Editing a nanobody against ribonuclease VapC

The target is ribonuclease VapC from Thermodesulfobacteriota, and the binder is a nanobody. All structures and outcomes here are computed rather than measured, so real binding may differ. Residues are numbered sequentially along each chain, not by an antibody scheme.

Target sequence: MNVLIDTSAWIDFFRNTDGAAGDLVADLIRLDRAYLTGPVMAELLHGVRSKREATQLHSVFATIPVLEISQKDWIATGNTLHTLRKKGLTIPLTDVLIASVAIANNMPILTLDKHFRHLSAECIQIP

Starting design: QVQLQESGGGLVQAGGSLRLSCAASGNLARIKLIGWYRQAPGKEREFVAAILLETIGTYADSVKGRFTISRDNAKNTVYLQMNSLKPEDTAVYYCASGLGDYWGQGTQVTVSS

The predicted pose of the binder on its target:
């Protein structure tokens, strides 16, 4: 089962030696089942603290497959944001876009971010 | 605070081979990403290779096909196997974890023509 890994789980993988989400990321990488998308890559690069960290992230991006974002994904994102606003929910565009890409690719999401509870993408249970 | 120590540098003829070692003072298995970098005189430090988890290696274009990164968690060591060496590979070589901002002393590699 292929899994789209959200920014929060990647951060757990890189920075938390005993993180349950990060351990799942490692297992998915070993199985060749971990996936990236553009918003996740951008968020990870935004958070680097040095040129070395950025260089190391680029080496990871070169080895992990990336899901492309289509016009249909952007439209689904906009429609979902509209629906959420009508319910009084404020969820970042990037989280909704990540969920739209996951749904379009029939992939669950691995995330520690509770915003995804309000989105229709399936989320991996973290032990 | 895991310390990484480079060794295995030396003088080698062009076309020759050399294996660098990066020994960890702590548990290497807990470090997800380790890289090799190099700095020639008068140049900025540049990326050479990285290993993600146990087996997934990434290489700078200038070393692809000649260099191989590997790790042995039982020996707490990361290796850089350097084959078909060129004078342009002459540099001080450093290993470093993916996160953090310290650099060790490095190990000098000199490739004579």
């Amino acid at each position: 089962m292929n899994v789209l890994i959200d920014t929060s789980a990647w951060i757990d993988f890189f920075r938390n030696t005993d993180g349950a989400a990060g351990d799942l990321v490692a297992d998915l990488i070993r199985l060749d089942r971990a996936y990236l998308t553009g918003p996740v890559m951008a968020e990870l690069l935004h958070g680097v603290r040095s040129k070395r960290e950025a260089t190391q992230l680029h080496s990871v991006f070169a080895t992990i497959p990336v899901l492309e974002i289509s016009q249909k994904d952007w439209i689904a994102t906009g429609n979902t944001l509209h629906t959420l606003r009508k319910k009084g929910l404020t969820i970042p565009l990037t989280d909704v876009l990540i969920a739209s890409v996951a749904i379009a690719n029939n992939m669950p999401i691995l995330t520690l971010d509770k915003h995804f509870r309000h989105l229709s993408a399936e989320c991996i249970q973290i032990p | 605070q895991v310390q990484l120590q480079e060794s295995g540098g030396g003088l080698v003829q062009a076309g020759g081979s050399l294996r660098l070692s990066c020994a960890a003072s702590g548990n290497l298995a807990r470090i997800k990403l380790i890289g090799w970098y190099r700095q020639a005189p008068g140049k900025e430090r540049e990326f050479v290779a990285a290993i993600l988890l146990e087996t997934i290696g990434t290489y700078a274009d200038s070393v692809k096909g000649r260099f191989t990164i590997s790790r042995d968690n039982a020996k707490n060591t990361v290796y850089l196997q350097m084959n078909s060496l060129k004078p342009e590979d002459t540099a001080v070589y450093y290993c470093a974890s993916g996160l953090g901002d310290y650099w060790g002393q490095g190990t000098q590699v000199t490739v004579s023509s």

The starting design sits on a mostly helical surface. In CDR1, R30 pairs with target D18, K32 rests on target F13, and L33 lies against target Q56 and V60. In CDR2, L52 and L53 cover a hydrophobic patch of target F13, A26, I29 and V60, while E54 forms a salt bridge with the target's own R30. CDR3 and the framework residues Y37 and W103 gather around target R52. Each trial edits the best design so far, called the reference, and is judged against it.

1. K32→V and D101→Y together are predicted to reduce binding greatly. In the reference, binder K32 leans on target F13 and D101 only grazes target R52. The variant cannot be placed reliably on the target, so there are no new contacts to read, and the loss cannot be assigned to either edit.

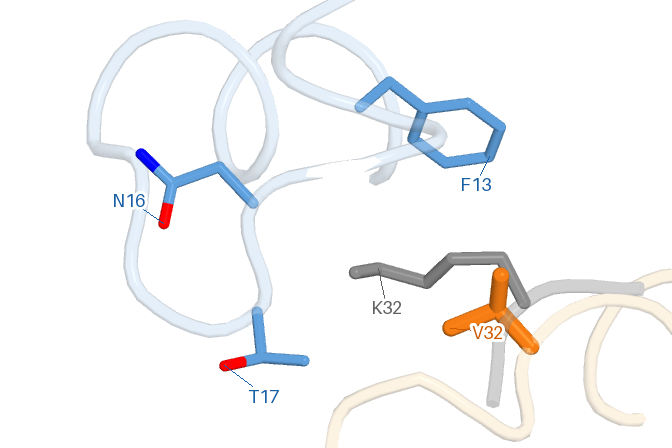
K32→V near target F13, N16 and T17, with the variant laid onto the earlier pose (old side chain gray, new one orange, target residues blue). These views use one predicted model apiece and draw its polar contacts as dashes; the description keeps to bonds found in a majority of the models.

2. Y102→K leaves predicted binding on par with the reference, and is not kept. Both residues hydrogen-bond to target R52 through their backbone, which may be why such different side chains serve equally. Binder S97 adds a backbone bond to the same arginine, without evident benefit.

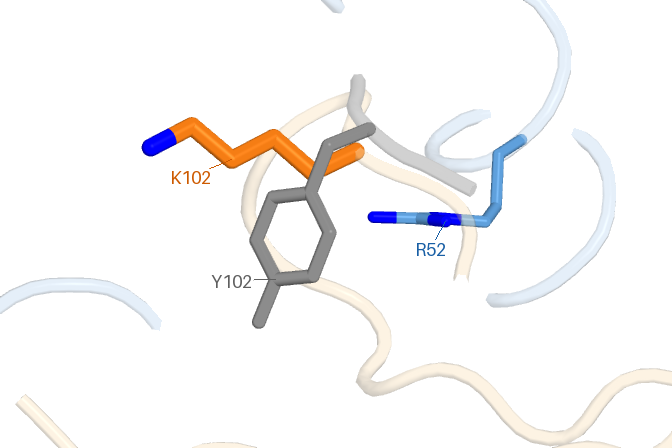
Y102→K beside target R52.

3. With G98→R, one would expect weaker binding than the reference. The glycine lightly brushes target R52, E53 and Q56, whereas the arginine hydrogen-bonds to the backbone of target R15. Despite some added packing elsewhere, binder Y102 loses its backbone bond to target R52, suggesting that the loop shifts unfavorably to accommodate arginine.

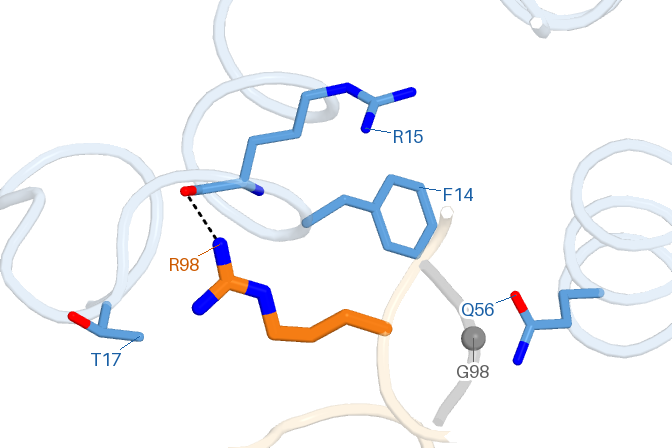
G98→R with target F14, R15, T17 and Q56.

4. The predicted effect of G35→K with G100→D is a large reduction in binding. Binder G35 sits just within reach of target Q56, and the G100 backbone bonds to target R52. No dependable pose emerges for the variant. Either glycine site may lack room for a charged side chain, but the trial does not separate them.

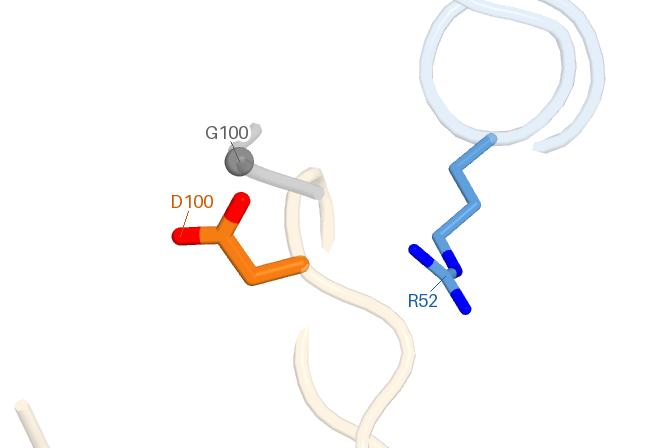
G100→D with target R52.

5. A96→Y is predicted to make the binder inferior to the reference. Alanine rests on target R52, while tyrosine lies against target Q56 instead. The hydrogen bond from binder Y37 to that glutamine disappears, as does the salt bridge from binder E44 to target K51. The ring probably crowds its neighbors.

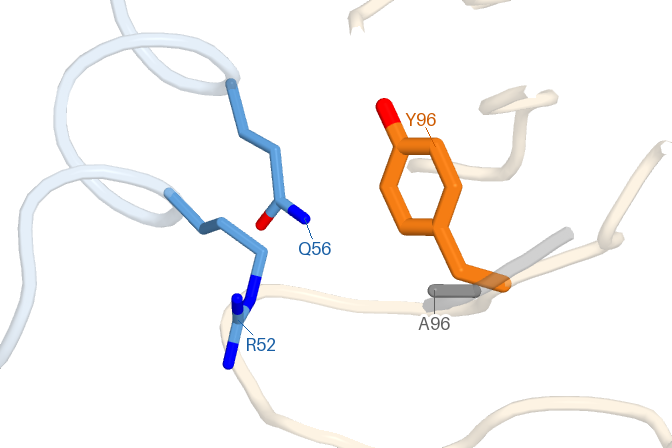
A96→Y with target R52 and Q56.

6. One would expect the L53→V variant to bind more weakly than the reference. Valine keeps contact with target A26, I29 and R30 but no longer reaches F13, so the length of leucine seems useful. Binder K32 finds new partners, but A96 and G100 lose their contacts with target R52, and E44 loses its salt bridge.

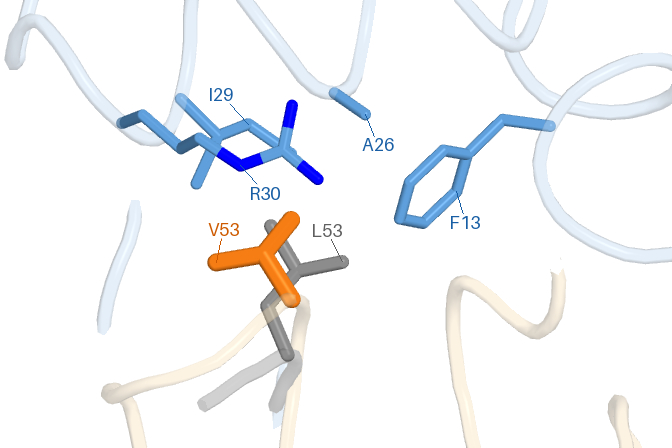
L53→V among target F13, A26, I29 and R30.

7. Y102→F brings a reduction in predicted binding. With the hydroxyl gone, the backbone bond to target R52 gives way to marginal contact, and binder D101 comes close to the like-charged target E53. Since lysine is tolerated here, a polar tip may help keep the loop in position.

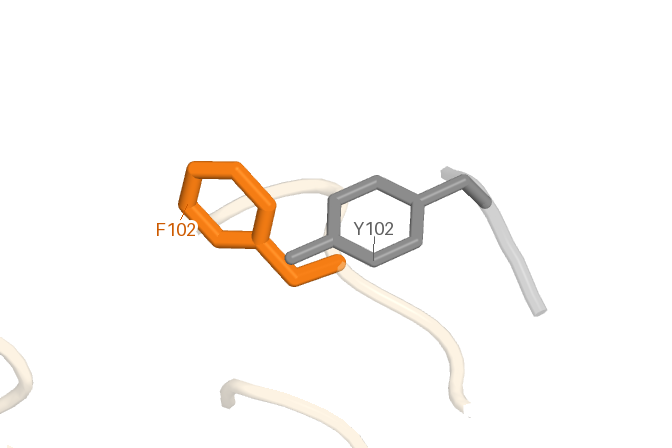
Y102→F, with the old binder laid onto the new pose and no target residue near enough to draw.

8. In terms of predicted binding, K32→L makes the design far inferior to the reference. Lysine lies against target F13, but the leucine variant has no trustworthy placement, so contacts cannot explain the loss. This single edit shows that changing position 32 is enough to unsettle the modelled complex, as may also happen in trial 1.

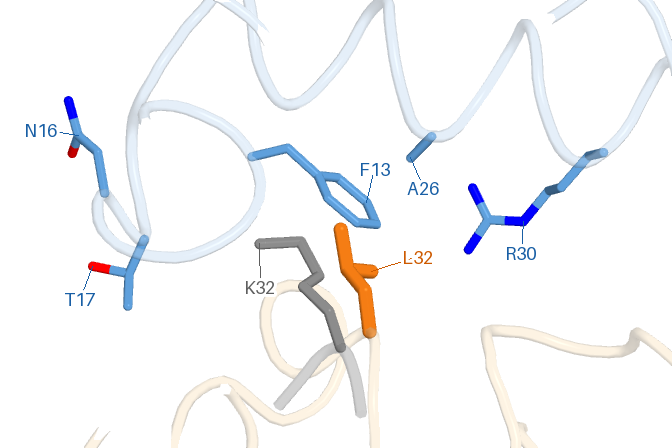
K32→L with target F13, N16, T17, A26 and R30.

9. With L52→F, one would expect much weaker binding. Phenylalanine touches target F13, I29 and V60 just as leucine does. Binder R30 and K32 gain salt bridges to target D23, while Y102 loses its backbone bond to target R52. The larger ring may shift how the nanobody sits, at a cost that new salt bridges do not repay.

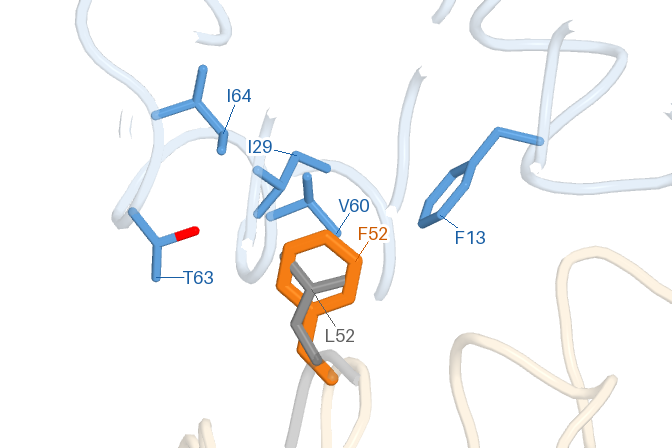
L52→F among target F13, I29, V60, T63 and I64.

10. The computed effect of E54→D with D101→T is a large reduction in binding. Position 54 keeps its salt bridge to target R30, and position 101 still only skims target R52. The contacts do not explain this result, and neither edit can be singled out.

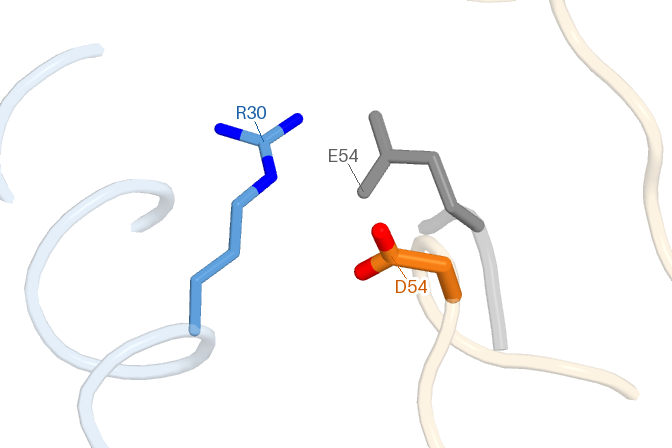
E54→D beside target R30.

11. L99→I and Y102→R are predicted to make the binder superior, and both enter the reference. Leucine touches target F14, R15 and E53, whereas isoleucine touches only F14. Position 102 keeps its backbone bond to target R52. New backbone bonds run from binder A96 to target Q56 and from binder S97 to target R52, suggesting that the pair seats CDR3 better.

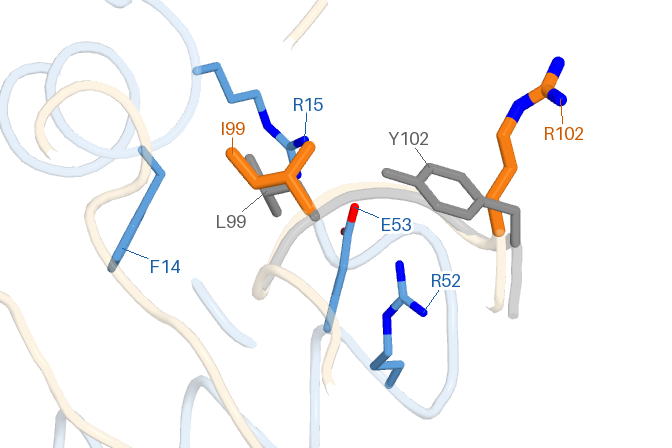
L99→I and Y102→R with target F14, R15, R52 and E53.

12. One would expect the D101→L variant to bind more weakly than the new reference. Neither side chain makes much contact with target R52. Farther off, binder L52 and T55 lose packing around target T63 and I64, while binder I56 gains some. The aspartate may matter indirectly, perhaps through loop shape.

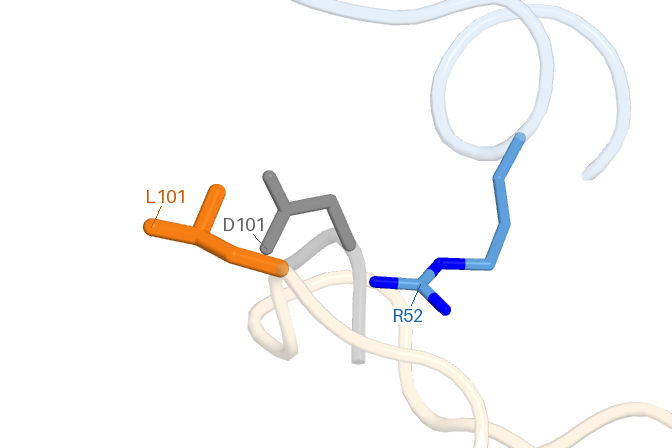
D101→L beside target R52.

13. The predicted effect of G98→Y on binding is an improvement, and the edit is carried forward. Tyrosine keeps the backbone bond that glycine now makes to target Q56, and its side chain settles against target F14, E53, Q56 and L57. Binder I99 gains a backbone bond to target R52. Given the result with arginine in trial 3, this partly hydrophobic site seems to favor an aromatic ring over bulk alone.

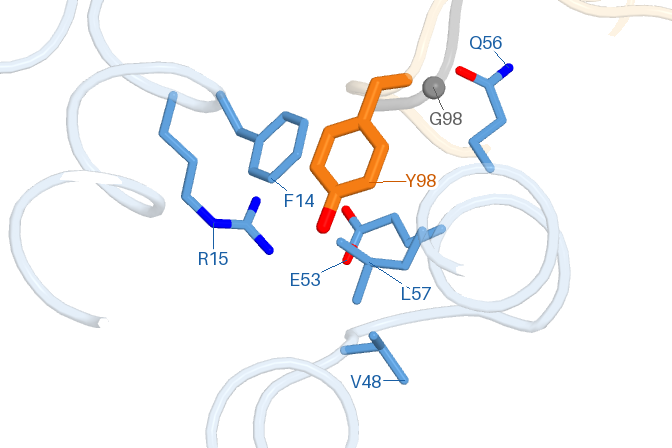
G98→Y among target F14, R15, V48, E53, Q56 and L57.

14. G100→R leaves the binder inferior to the reference in modelled binding. The backbone bond to target R52 survives, and binder D101 gains a salt bridge to that residue. However, binder I99 loses its bond there, and E44 loses its bridge to target K51. The turn may need the flexibility of glycine.

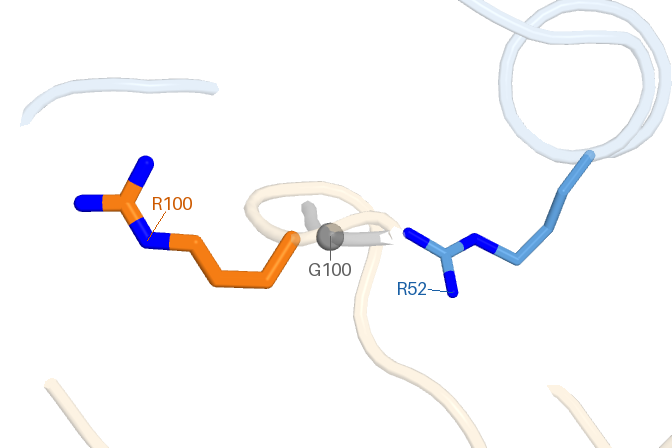
G100→R beside target R52.

15. With binder R30→H, one would expect binding about as tight as before, and the reference stays. By now this arginine no longer pairs with target D18 and simply rests on target T17. Histidine does the same, which probably explains the tie.

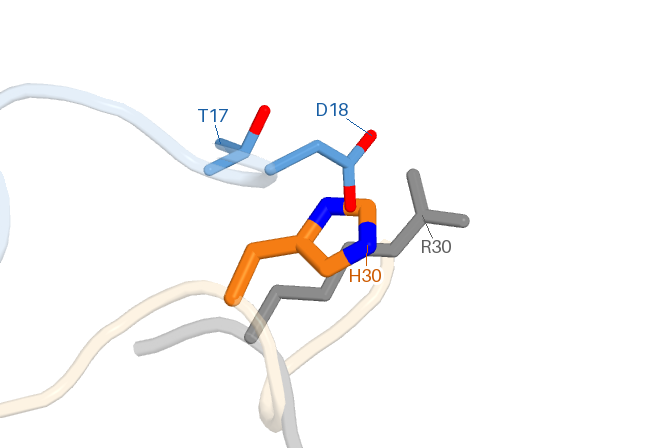
Binder R30→H with target T17 and D18.

16. I99→L with R102→Y, which reverses trial 11, is predicted to reduce binding. Both positions keep their backbone bonds to target R52, and position 99 still touches target R15, so the local contacts offer no explanation, although CDR2 packing shifts. The I99 and R102 pair evidently still helps with Y98 present.

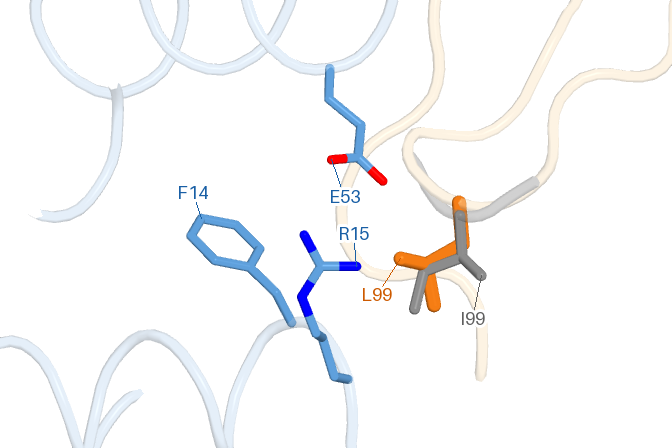
I99→L with target F14, R15 and E53.

17. G35→S and T58→S are predicted to leave the binder on par with the reference, and are not adopted. S35 gains packing and a hydrogen bond with target Q56, while binder Y37 loses its own bond there. S58 gives up the threonine's packing and hydrogen bond with target S59. Gains and losses may cancel.

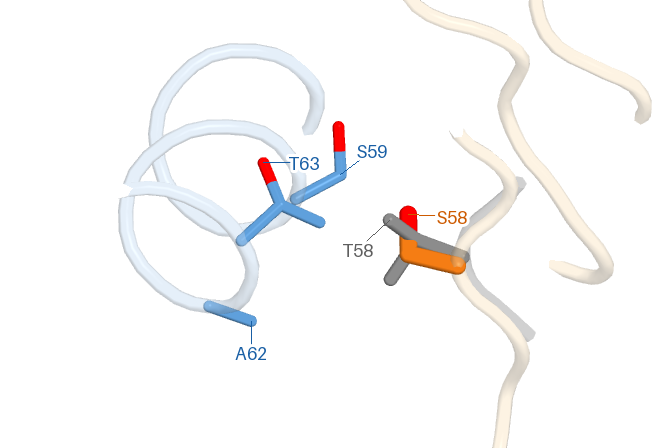
T58→S with target S59, A62 and T63.

18. With binder R30→N and L33→Y, one would expect weaker binding than the reference. Asparagine still rests on target T17, and tyrosine keeps the contacts with target Q56 and V60 while adding a hydrogen bond to S59. A backbone bond to target Q56 passes from binder A96 to S97. These contacts do not account for the loss, and either edit could be responsible.

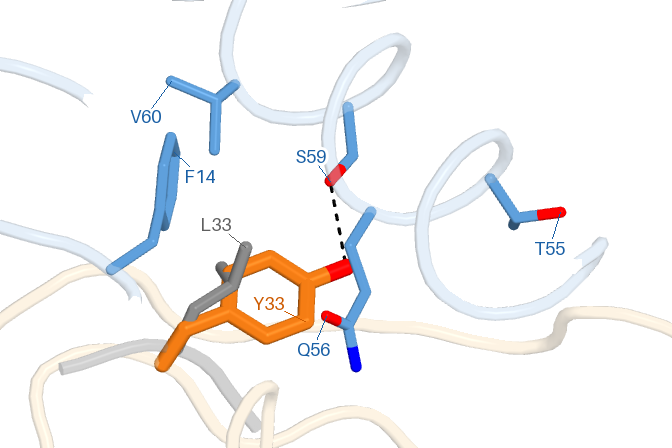
L33→Y among target F14, T55, Q56, S59 and V60.

The best design overall is that of trial 13, carrying G98→Y, L99→I and Y102→R. It is predicted to bind far better than the starting design, and its interface is modelled with confidence.

Final design: QVQLQESGGGLVQAGGSLRLSCAASGNLARIKLIGWYRQAPGKEREFVAAILLETIGTYADSVKGRFTISRDNAKNTVYLQMNSLKPEDTAVYYCASYIGDRWGQGTQVTVSS

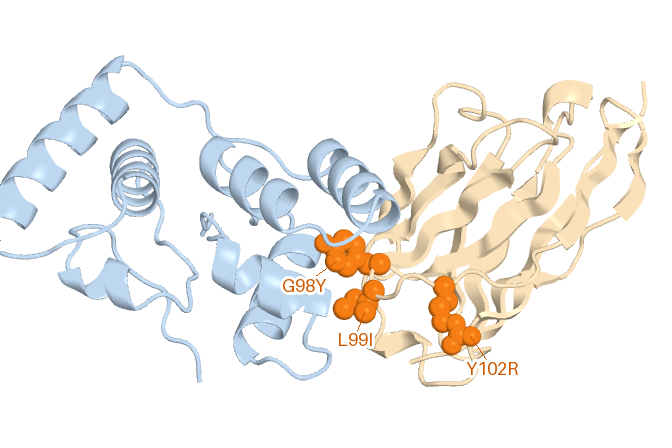
The whole final complex, with the target pale blue, the binder pale orange and the side chains that differ from the start as orange spheres.

Against this target, the predictions favor a CDR3 that offers its backbone to target R52 and Q56. Binder S97, I99, G100 and R102 bond to the arginine, and A96 and Y98 to the glutamine, with framework Y37 and W103 packed alongside. The preferred side chains are a small one at 96, tyrosine at 98 against target F14 and L57, glycine at 100 and aspartate at 101. Isoleucine at 99 and arginine at 102 are favored as a pair.

At the patch around target F13, the predictions favor leucines at binder positions 52 and 53 and lysine at 32. Binder L33 covers target V60, and the acidic E44 and E54 meet target K51 and R30. Binder position 30 accepts histidine as readily as arginine.

The changes to avoid are a ring at 52 or 96, shortening 53 to valine, an aliphatic replacement at 32 or 101, arginine at 98 or 100, and phenylalanine at 102. Extra salt bridges are no guarantee of better predicted binding: the favored design keeps the hydrophobic patch covered and the CDR3 backbone bonded to target R52 and Q56.